The target is an alpha/beta hydrolase fold protein from Actinomycetes, possibly a single domain of it.

Target sequence: MAEQMISVDGAEICAESFGDPGDAPILLIMGIGASMLWWGEGFCRGLADAGRFVVRYDHRDTGRSTTYDVGHPGYTGSDLVDDAARVLDAYGIPAAHVAGVSAGGAFGQLLALGHPRRVLSLVLISTTRAVPGAATFRRRPGSSDASSRPRGSTGPTPSR

Starting minibinder sequence: MVRYFKIKDKDFLLVFERLNGKPALYVYGDADELSDDDLFKIIMFLNIGSVDGFTEDDFEEIE

This is the structural model for those sequences.
């Protein structure tokens, strides 16, 4: 596993890779309001052990990437999509399989449409929060508080 | 052509289609209810460029 800080348009993006760079690449894009750690380290290593080169990263305003004052984001949604391409560039990846959760799925779709040669396939995982304003799980880009993210303790509950 | 799948005993709908020629799998459901094993299987099946084995594990094709 290796960490890299990537300079993009006046910001630093923290990214982390697992596995051998010569293996089939996977880019993991998290949604708004959680860091790249939602893609657990054990999970990322599992993909790498299965012969994949796995890259996850923190969006601006999350984790160890550049943060901005609330209400004054130094970026747009289009910049967040372009950041994904720059992460691929930093790792020398001409094209990758992409998996995204929530807003990260939307970024993956937009990456595939705007940069079609960079995307080999898409896994787009959304949530089922159906509250009016369910799109509000798209927090404003200035929010970087991930303290309430649901770490793998997603309810021991369903039982089975 | 659009194909539909479910995860056995879980409340998810999976839709496979092509987005501008690229294989795309849409997973509808609460992402926080996916185990790491579920995520692994979902990502690994699509990334090998085939859904042929997709229906042999915990996944089931539906109409």
């Amino acid at each position: 596993m290796a960490e890299q800080m990537i300079s993009v348009d006046g910001a630093e993006i923290c990214a982390e890779s697992f596995g051998d760079p010569g293996d089939a690449p996977i880019l993991l894009i998290m949604g708004i309001g959680a860091s790249m750690l939602w893609w657990g380290e054990g999970f990322c290593r599992g993909l790498a052990d299965a012969g994949r080169f796995v890259v996850r990263y923190d969006h601006r305003d999350t984790g160890r990437s550049t943060t901005y004052d609330v209400g004054h984001p130094g970026y747009t949604g289009s910049d967040l999509v372009d950041d994904a391409a720059r992460v691929l560039d930093a790792y020398g990846i001409p094209a990758a399989h992409v998996a995204g959760v929530s807003a990260g799925g939307a970024f993956g779709q937009l990456l595939a449409l705007g940069h079609p040669r960079r995307v080999l396939s898409l896994v787009l995982i959304s949530t089922t929060r159906a509250v009016p304003g369910a799109a509000t799980f798209r927090r404003r880009p200035g929010s970087s508080d991930a303290s309430s993210r649901p770490r793998g303790s997603t309810g021991p509950t369903p039982s089975r | 052509m659009v194909r539909y799948f479910k995860i056995k005993d879980k409340d998810f709908l999976l839709v496979f289609e092509r987005l501008n020629g690229k294989p795309a799998l849409y997973v509808y459901g609460d992402a926080d209810e996916l185990s790491d094993d579920d995520l692994f299987k979902i990502i690994m099946f699509l990334n090998i460029g085939s859904v042929d084995g997709f229906t042999e594990d915990d996944f089931e094709e539906i109409e």

All structures and binding outcomes described here are computational predictions rather than measurements.

Given Leu19→Ile + Val27→Phe, the first variant is expected to bind about as well as the starting sequence, which remains the parent. On binder strand 2, Ile19 keeps the leucine's contact with target Leu122 but loses target Leu113, which binder Asn20 picks up. On strand 3, Phe27 gives up the valine's contact with target Ile125 yet retains the backbone hydrogen bonds to target Leu124 and Ser126. Such strand pairing needs no particular side chain, which may explain the tolerance.

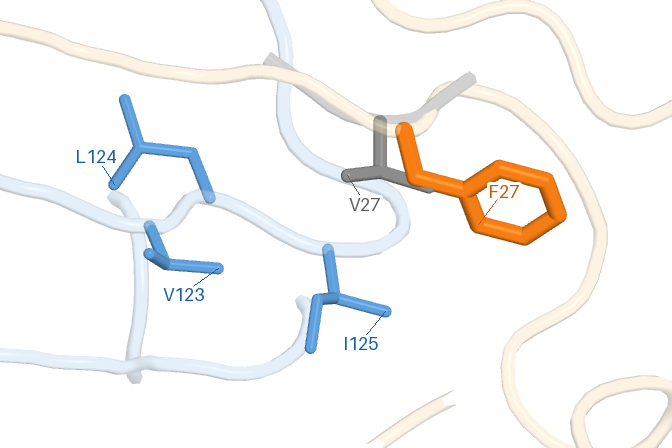
Val27→Phe with target Val123, Leu124 and Ile125, showing the old side chain in gray, the new one in orange and target residues in blue. In every panel, a dashed line is a polar contact in that particular model; some don't hold up in repeat predictions, and the text doesn't count them.

Predicted binding after Lys22→Ala + Leu39→Phe is reduced, and the parent sequence is kept. Binder Lys22 hydrogen-bonds to the backbone of target Pro116 and Val119, which an alanine side chain cannot do. On the binder helix, Phe39 adds target Trp39, Ile125 and Arg151 to the leucine's partners, Trp38 and Phe43, but binder Ala31 and Asp32 lose their hold on target Trp38. Either the missing hydrogen bonds or crowding by the ring could be responsible.

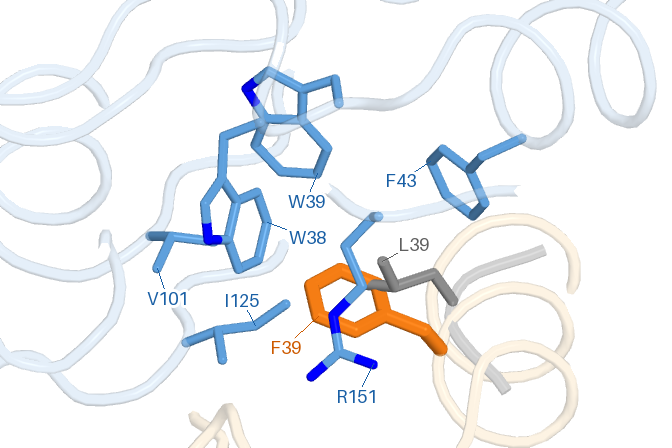
Leu39→Phe with target Trp38, Trp39, Phe43, Ile125 and Arg151.

The Leu39→Val + Leu46→Tyr variant is modelled to bind about as strongly as the parent sequence and is not adopted. Binder Val39 stays against target Phe43 while exchanging Trp38 for Trp39. Binder Tyr46 meets only target Val123, whereas the leucine also reaches Ser121 and Leu122. The binder shifts and its Asp32 loses the hydrogen bond to target Trp38, apparently at little net cost.

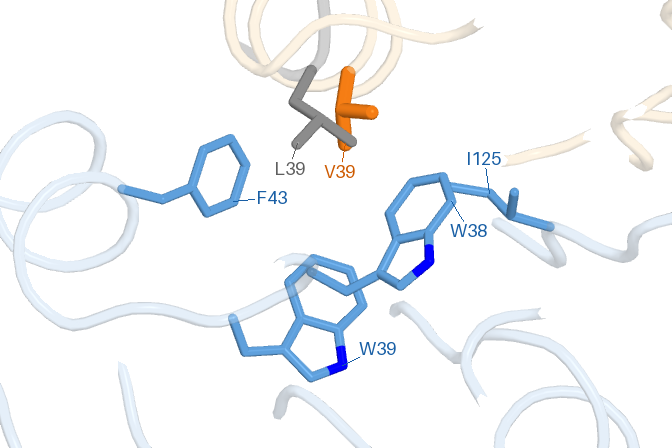
Leu39→Val with target Trp38, Trp39, Phe43 and Ile125.

Variant Ala31→Pro + Ile43→Phe behaves in the prediction as a binder equivalent to the parent sequence, which stays. In the binder loop, Pro31 extends the alanine's contact with target Trp38 to Val101 and Ser126. The new ring at binder position 43 keeps target Phe43, Leu47 and Ala99 and adds Ile26, Leu28 and Val123. However, the binder moves, and its Leu34, Ile42 and Met44 lose hydrophobic contacts, possibly cancelling these gains.

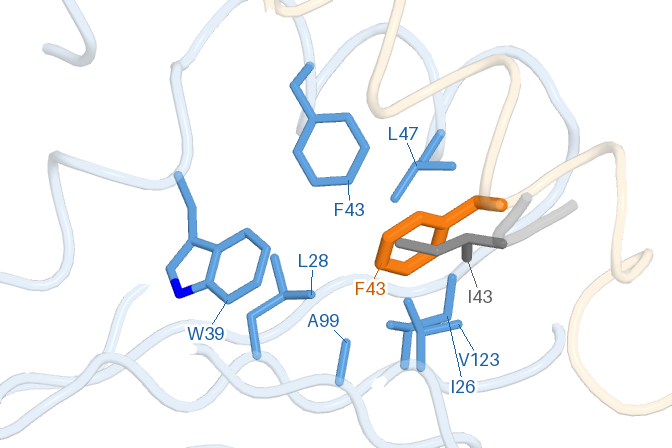
Ile43→Phe with target Ile26, Leu28, Phe43, Leu47, Ala99 and Val123.

With Leu19→Val + Phe45→Tyr, the variant is expected to surpass the parent sequence in binding, and both mutations are carried forward. Binder Leu19 lies against target Leu113 and Leu122, whereas the shorter valine has no persistent partner on the target. Neither does binder position 45, before or after gaining a hydroxyl. The binder repositions, and its Leu46 no longer rests against target Ser121 and Leu122. These contact changes do not explain the gain, and neither mutation can be credited alone.

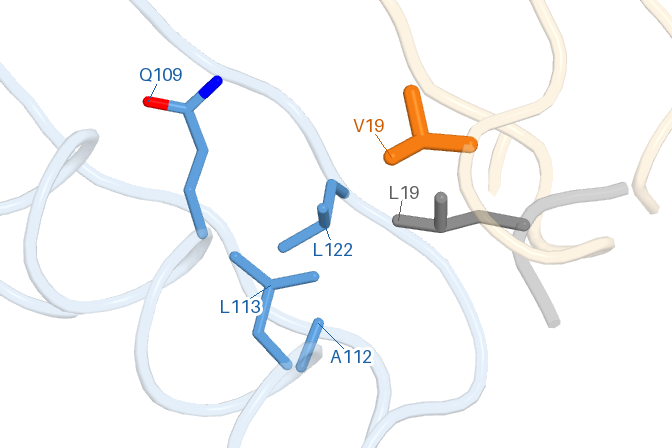
Leu19→Val with target Gln109, Ala112, Leu113 and Leu122.

Computed binding after Tyr26→Glu + Phe40→Met is essentially unchanged, so the new parent sequence stands. Binder Glu26 remains against target Leu124 and trades the tyrosine's hydrogen bond to Gln109 for a salt bridge with Arg129. Binder Met40 keeps target Gly46 and Leu47, loses Ala50 and gains Phe43 and Pro158. Both look like even exchanges, the first polar and the second hydrophobic.

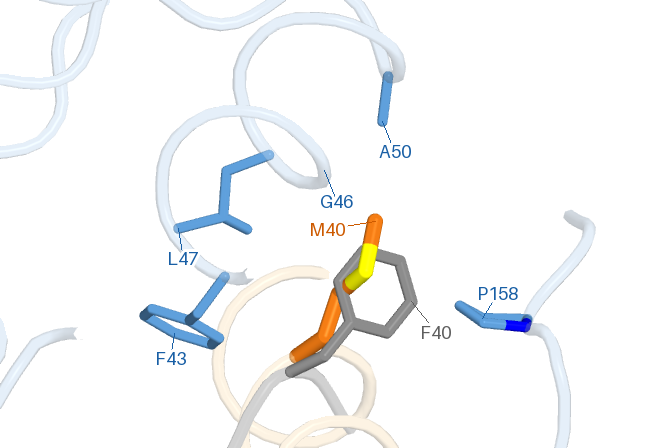
Phe40→Met with target Phe43, Gly46, Leu47, Ala50 and Pro158.

The Pro23→Asn + Phe59→Glu variant is predicted to bind far less strongly than the parent sequence and is discarded. Binder Asn23 preserves backbone pairing with target Leu122 but lacks the proline's contact with Ser121. The binder shifts, and its Leu34, Leu39 and Ile42 part from target Ile125, Trp39 and Val123, respectively. Position 59, on binder strand 4, makes no lasting target contact as either residue, so any effect of the new charge is probably indirect.

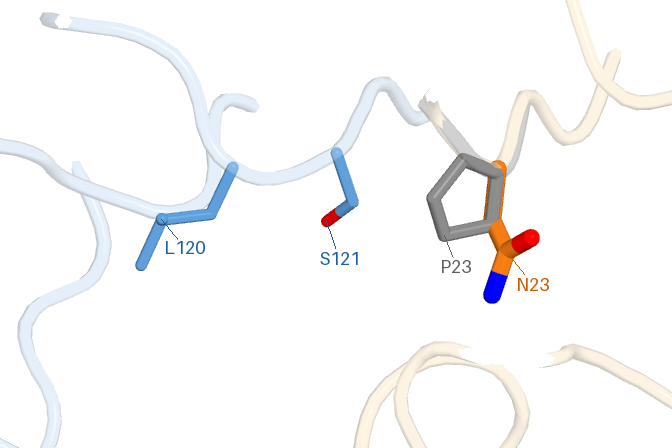
Pro23→Asn with target Leu120 and Ser121.

Variant Phe40→Met + Phe59→Glu is modelled as a severely compromised binder relative to the parent sequence and is also dropped. Binder Met40 again exchanges target Ala50 for Phe43, and Glu59 stays off the interface. Binder Leu34, Leu39 and Ile42 lose the same contacts as in the preceding variant, although Val19 and Asn20 gain others. Because Met40 is tolerated alongside Glu26, the shared Phe59→Glu is the likelier cause of both large losses, perhaps because the aromatic ring supports the binder's own fold.

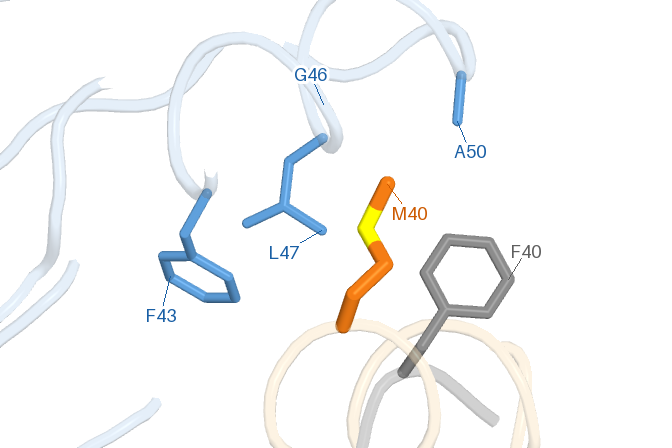
Phe40→Met with target Phe43, Gly46, Leu47 and Ala50.

Given Tyr28→Lys + Leu39→Arg, binding is expected to fall short of that of the parent sequence, which is retained. Binder Tyr28 leans against target Arg129, a contact that the like-charged lysine does not keep. Binder Arg39 still meets target Trp38 and Phe43 and hydrogen-bonds to the Trp38 backbone, but loses target Trp39, which Leu39 touches in this parent. Charge repulsion and the cost of burying a charge among nonpolar residues are both plausible explanations.

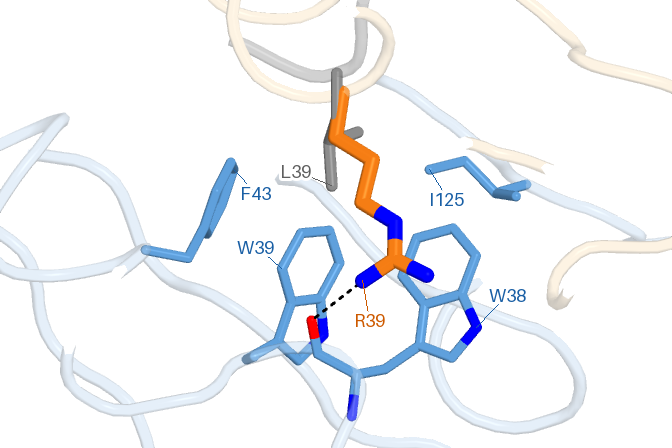
Leu39→Arg with target Trp38, Trp39, Phe43 and Ile125.

After Ala31→Ser + Phe40→His, predicted binding is about the same, and neither mutation is kept. Binder Ser31 touches target Trp38 as the alanine does. Binder His40 holds only target Leu47, giving up Gly46 and Ala50, while binder Leu39 gains target Ile125. Full coverage of this stretch of target helix by position 40 thus seems dispensable.

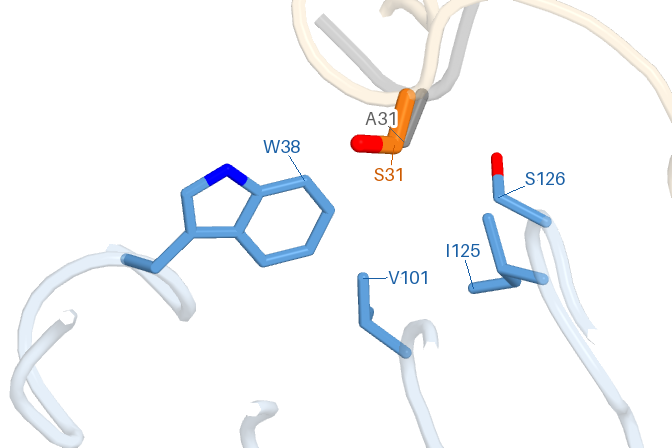
Ala31→Ser with target Trp38, Val101, Ile125 and Ser126.

The Tyr26→Asp + Asn47→His variant is computed to bind less strongly than the parent sequence and is set aside. Binder Asp26 loses the hydrogen bond to target Gln109 and only grazes Leu124, without the salt bridge that the longer glutamate forms. Binder His47 reproduces the asparagine's contacts in this parent, touching target Ile26, Arg52 and His97 and hydrogen-bonding to Arg52. The visible losses point to position 26, but the binder also moves, and the bulkier histidine may contribute.

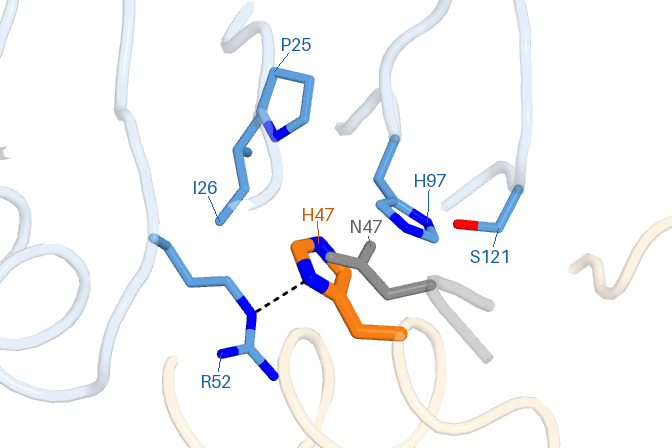
Asn47→His with target Ile26, Arg52 and His97.

Variant Lys22→Gln + Leu39→Ile behaves in the model as a weaker binder, leaving the parent sequence in place. Binder Gln22 keeps the hydrogen bond to the backbone of target Pro116 but not that to Val119. The beta-branched Ile39 swaps target Trp39 for Ile125, and in the shifted complex binder Asp32 no longer bonds to target Trp38. This echoes Lys22→Ala + Leu39→Phe, and again the effects of the two positions cannot be separated.

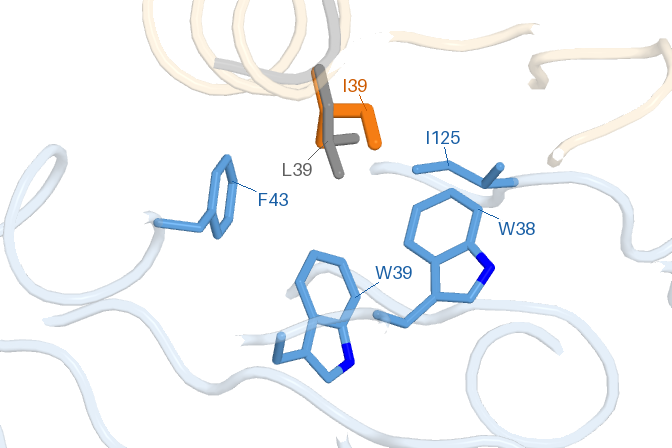
Leu39→Ile with target Trp38, Trp39, Phe43 and Ile125.

With Ala31→Ile + Asn47→Gln, the variant is expected to trail the parent sequence in binding and is not taken forward. Binder Ile31 reaches beyond target Trp38 to Val101, Ile125 and Thr127, but neighbouring binder Asp32 loses its hydrogen bond to Trp38. Binder Gln47 still hydrogen-bonds to target Arg52 without lying closely against it. The added hydrophobic contact may not compensate for a poorer fit of these polar residues.

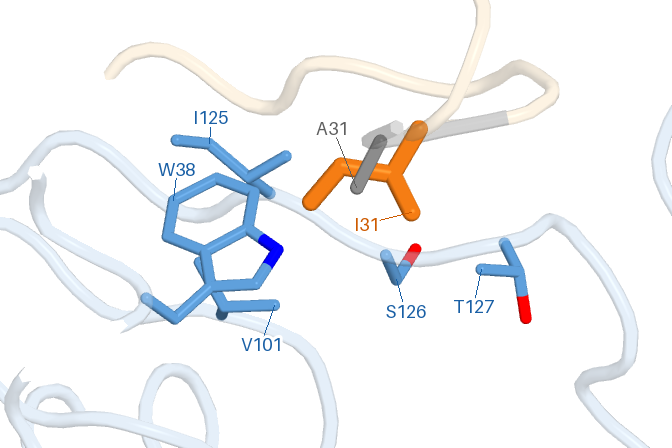
Ala31→Ile with target Trp38, Val101, Ile125 and Thr127.

Modelled binding after Asp36→Gln + Leu39→Ser is reduced, so the parent sequence is unchanged. Binder Gln36 contacts target Phe43 just as the aspartate does. Binder Ser39 also keeps that contact but loses target Trp38 and Trp39, while binder Ile43 trades target Leu47 for Trp39. A small polar side chain at position 39 probably covers this aromatic patch poorly, although the mutation is not tested alone.

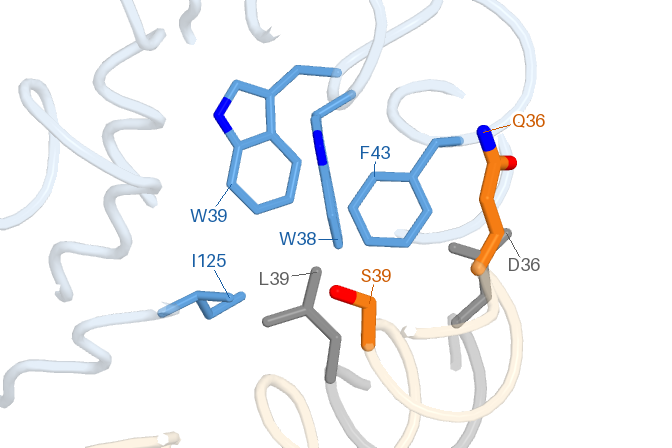
Asp36→Gln + Leu39→Ser with target Trp38, Trp39, Phe43 and Ile125.

The Leu46→Ala + Glu63→Asn variant is predicted to bind more strongly than the parent sequence and replaces it. Binder Leu46 contacts target Val123 and makes a backbone hydrogen bond to Ser121, whereas alanine only brushes both. The binder's terminal residue 63 loses a side-chain charge and has no stable target contact in either form. Binder Ile42 also leaves target Val123, so the contacts do not account for the improvement. The binder does shift, and a smaller residue might let its helix settle better, but either mutation could be responsible.

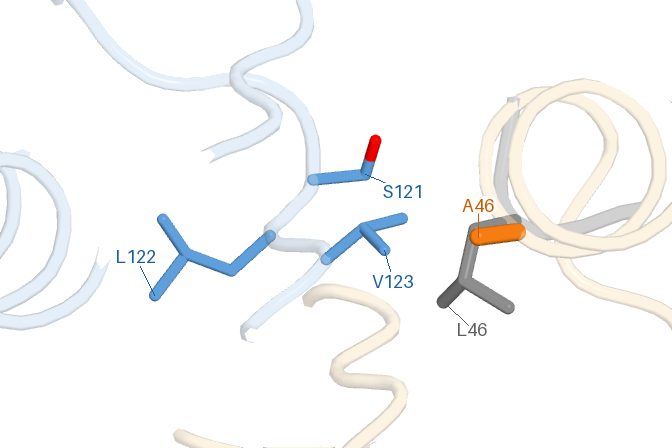
Leu46→Ala with target Ser121, Leu122 and Val123.

Variant Tyr26→Ser + Ala31→Phe is computed to be a binder on a par with the updated parent sequence and is not adopted. Binder Tyr26, which here rests on target Leu124 without bonding to Gln109, gives way to a serine that scarcely reaches it. Binder Phe31 touches target Trp38, Val101 and Ser126 but lacks the backbone hydrogen bond that Ala31 now makes to Ser126. New contacts from the binder helix to target Val123 and Ile125 may offset these losses.

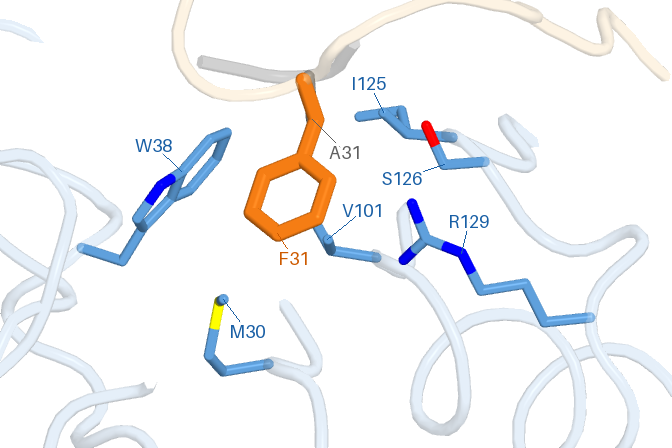
Ala31→Phe with target Trp38, Val101, Ile125 and Ser126.

The best design overall carries Leu19→Val + Phe45→Tyr + Leu46→Ala + Glu63→Asn. It is predicted to bind far better than the starting sequence, and its interface is modelled with confidence.

Final sequence: MVRYFKIKDKDFLLVFERVNGKPALYVYGDADELSDDDLFKIIMYANIGSVDGFTEDDFEEIN

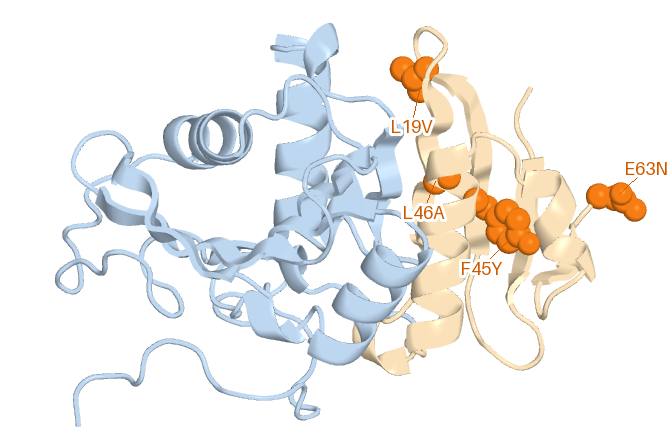
The final complex, with the target in pale blue, the binder in pale orange and side chains that differ from the start as orange spheres.

Against this target, the predictions favor a binder that combines strand pairing with a hydrophobic helix face. Binder Pro23, Leu25 and Val27 pair through their backbones with target Leu122, Leu124 and Ser126. Binder Leu39, Phe40, Ile43 and Met44 cover the surface around target Trp38, Trp39, Phe43 and Leu47. Position 39 appears best served by leucine, with valine tolerated, while position 40 also accepts methionine or histidine and position 43 phenylalanine. Hydrogen bonds surround this core, from binder Lys22 to the backbone of target Pro116 and Val119, from Asp32 to target Trp38 and from Asn47 to target Arg52.

Because mutations come in pairs, preferences at single positions remain inferences. The predictions favor keeping binder Lys22 and Asn47, and using the smaller Val19 and Ala46 together with Tyr45 and Asn63. They disfavor charged or small polar residues at binder position 39 and, most strongly, glutamate in place of Phe59, even though it lies outside the interface. Larger side chains at binder positions 31, 39 and 43 can reach more of the target, but none of the variants carrying them improves predicted binding.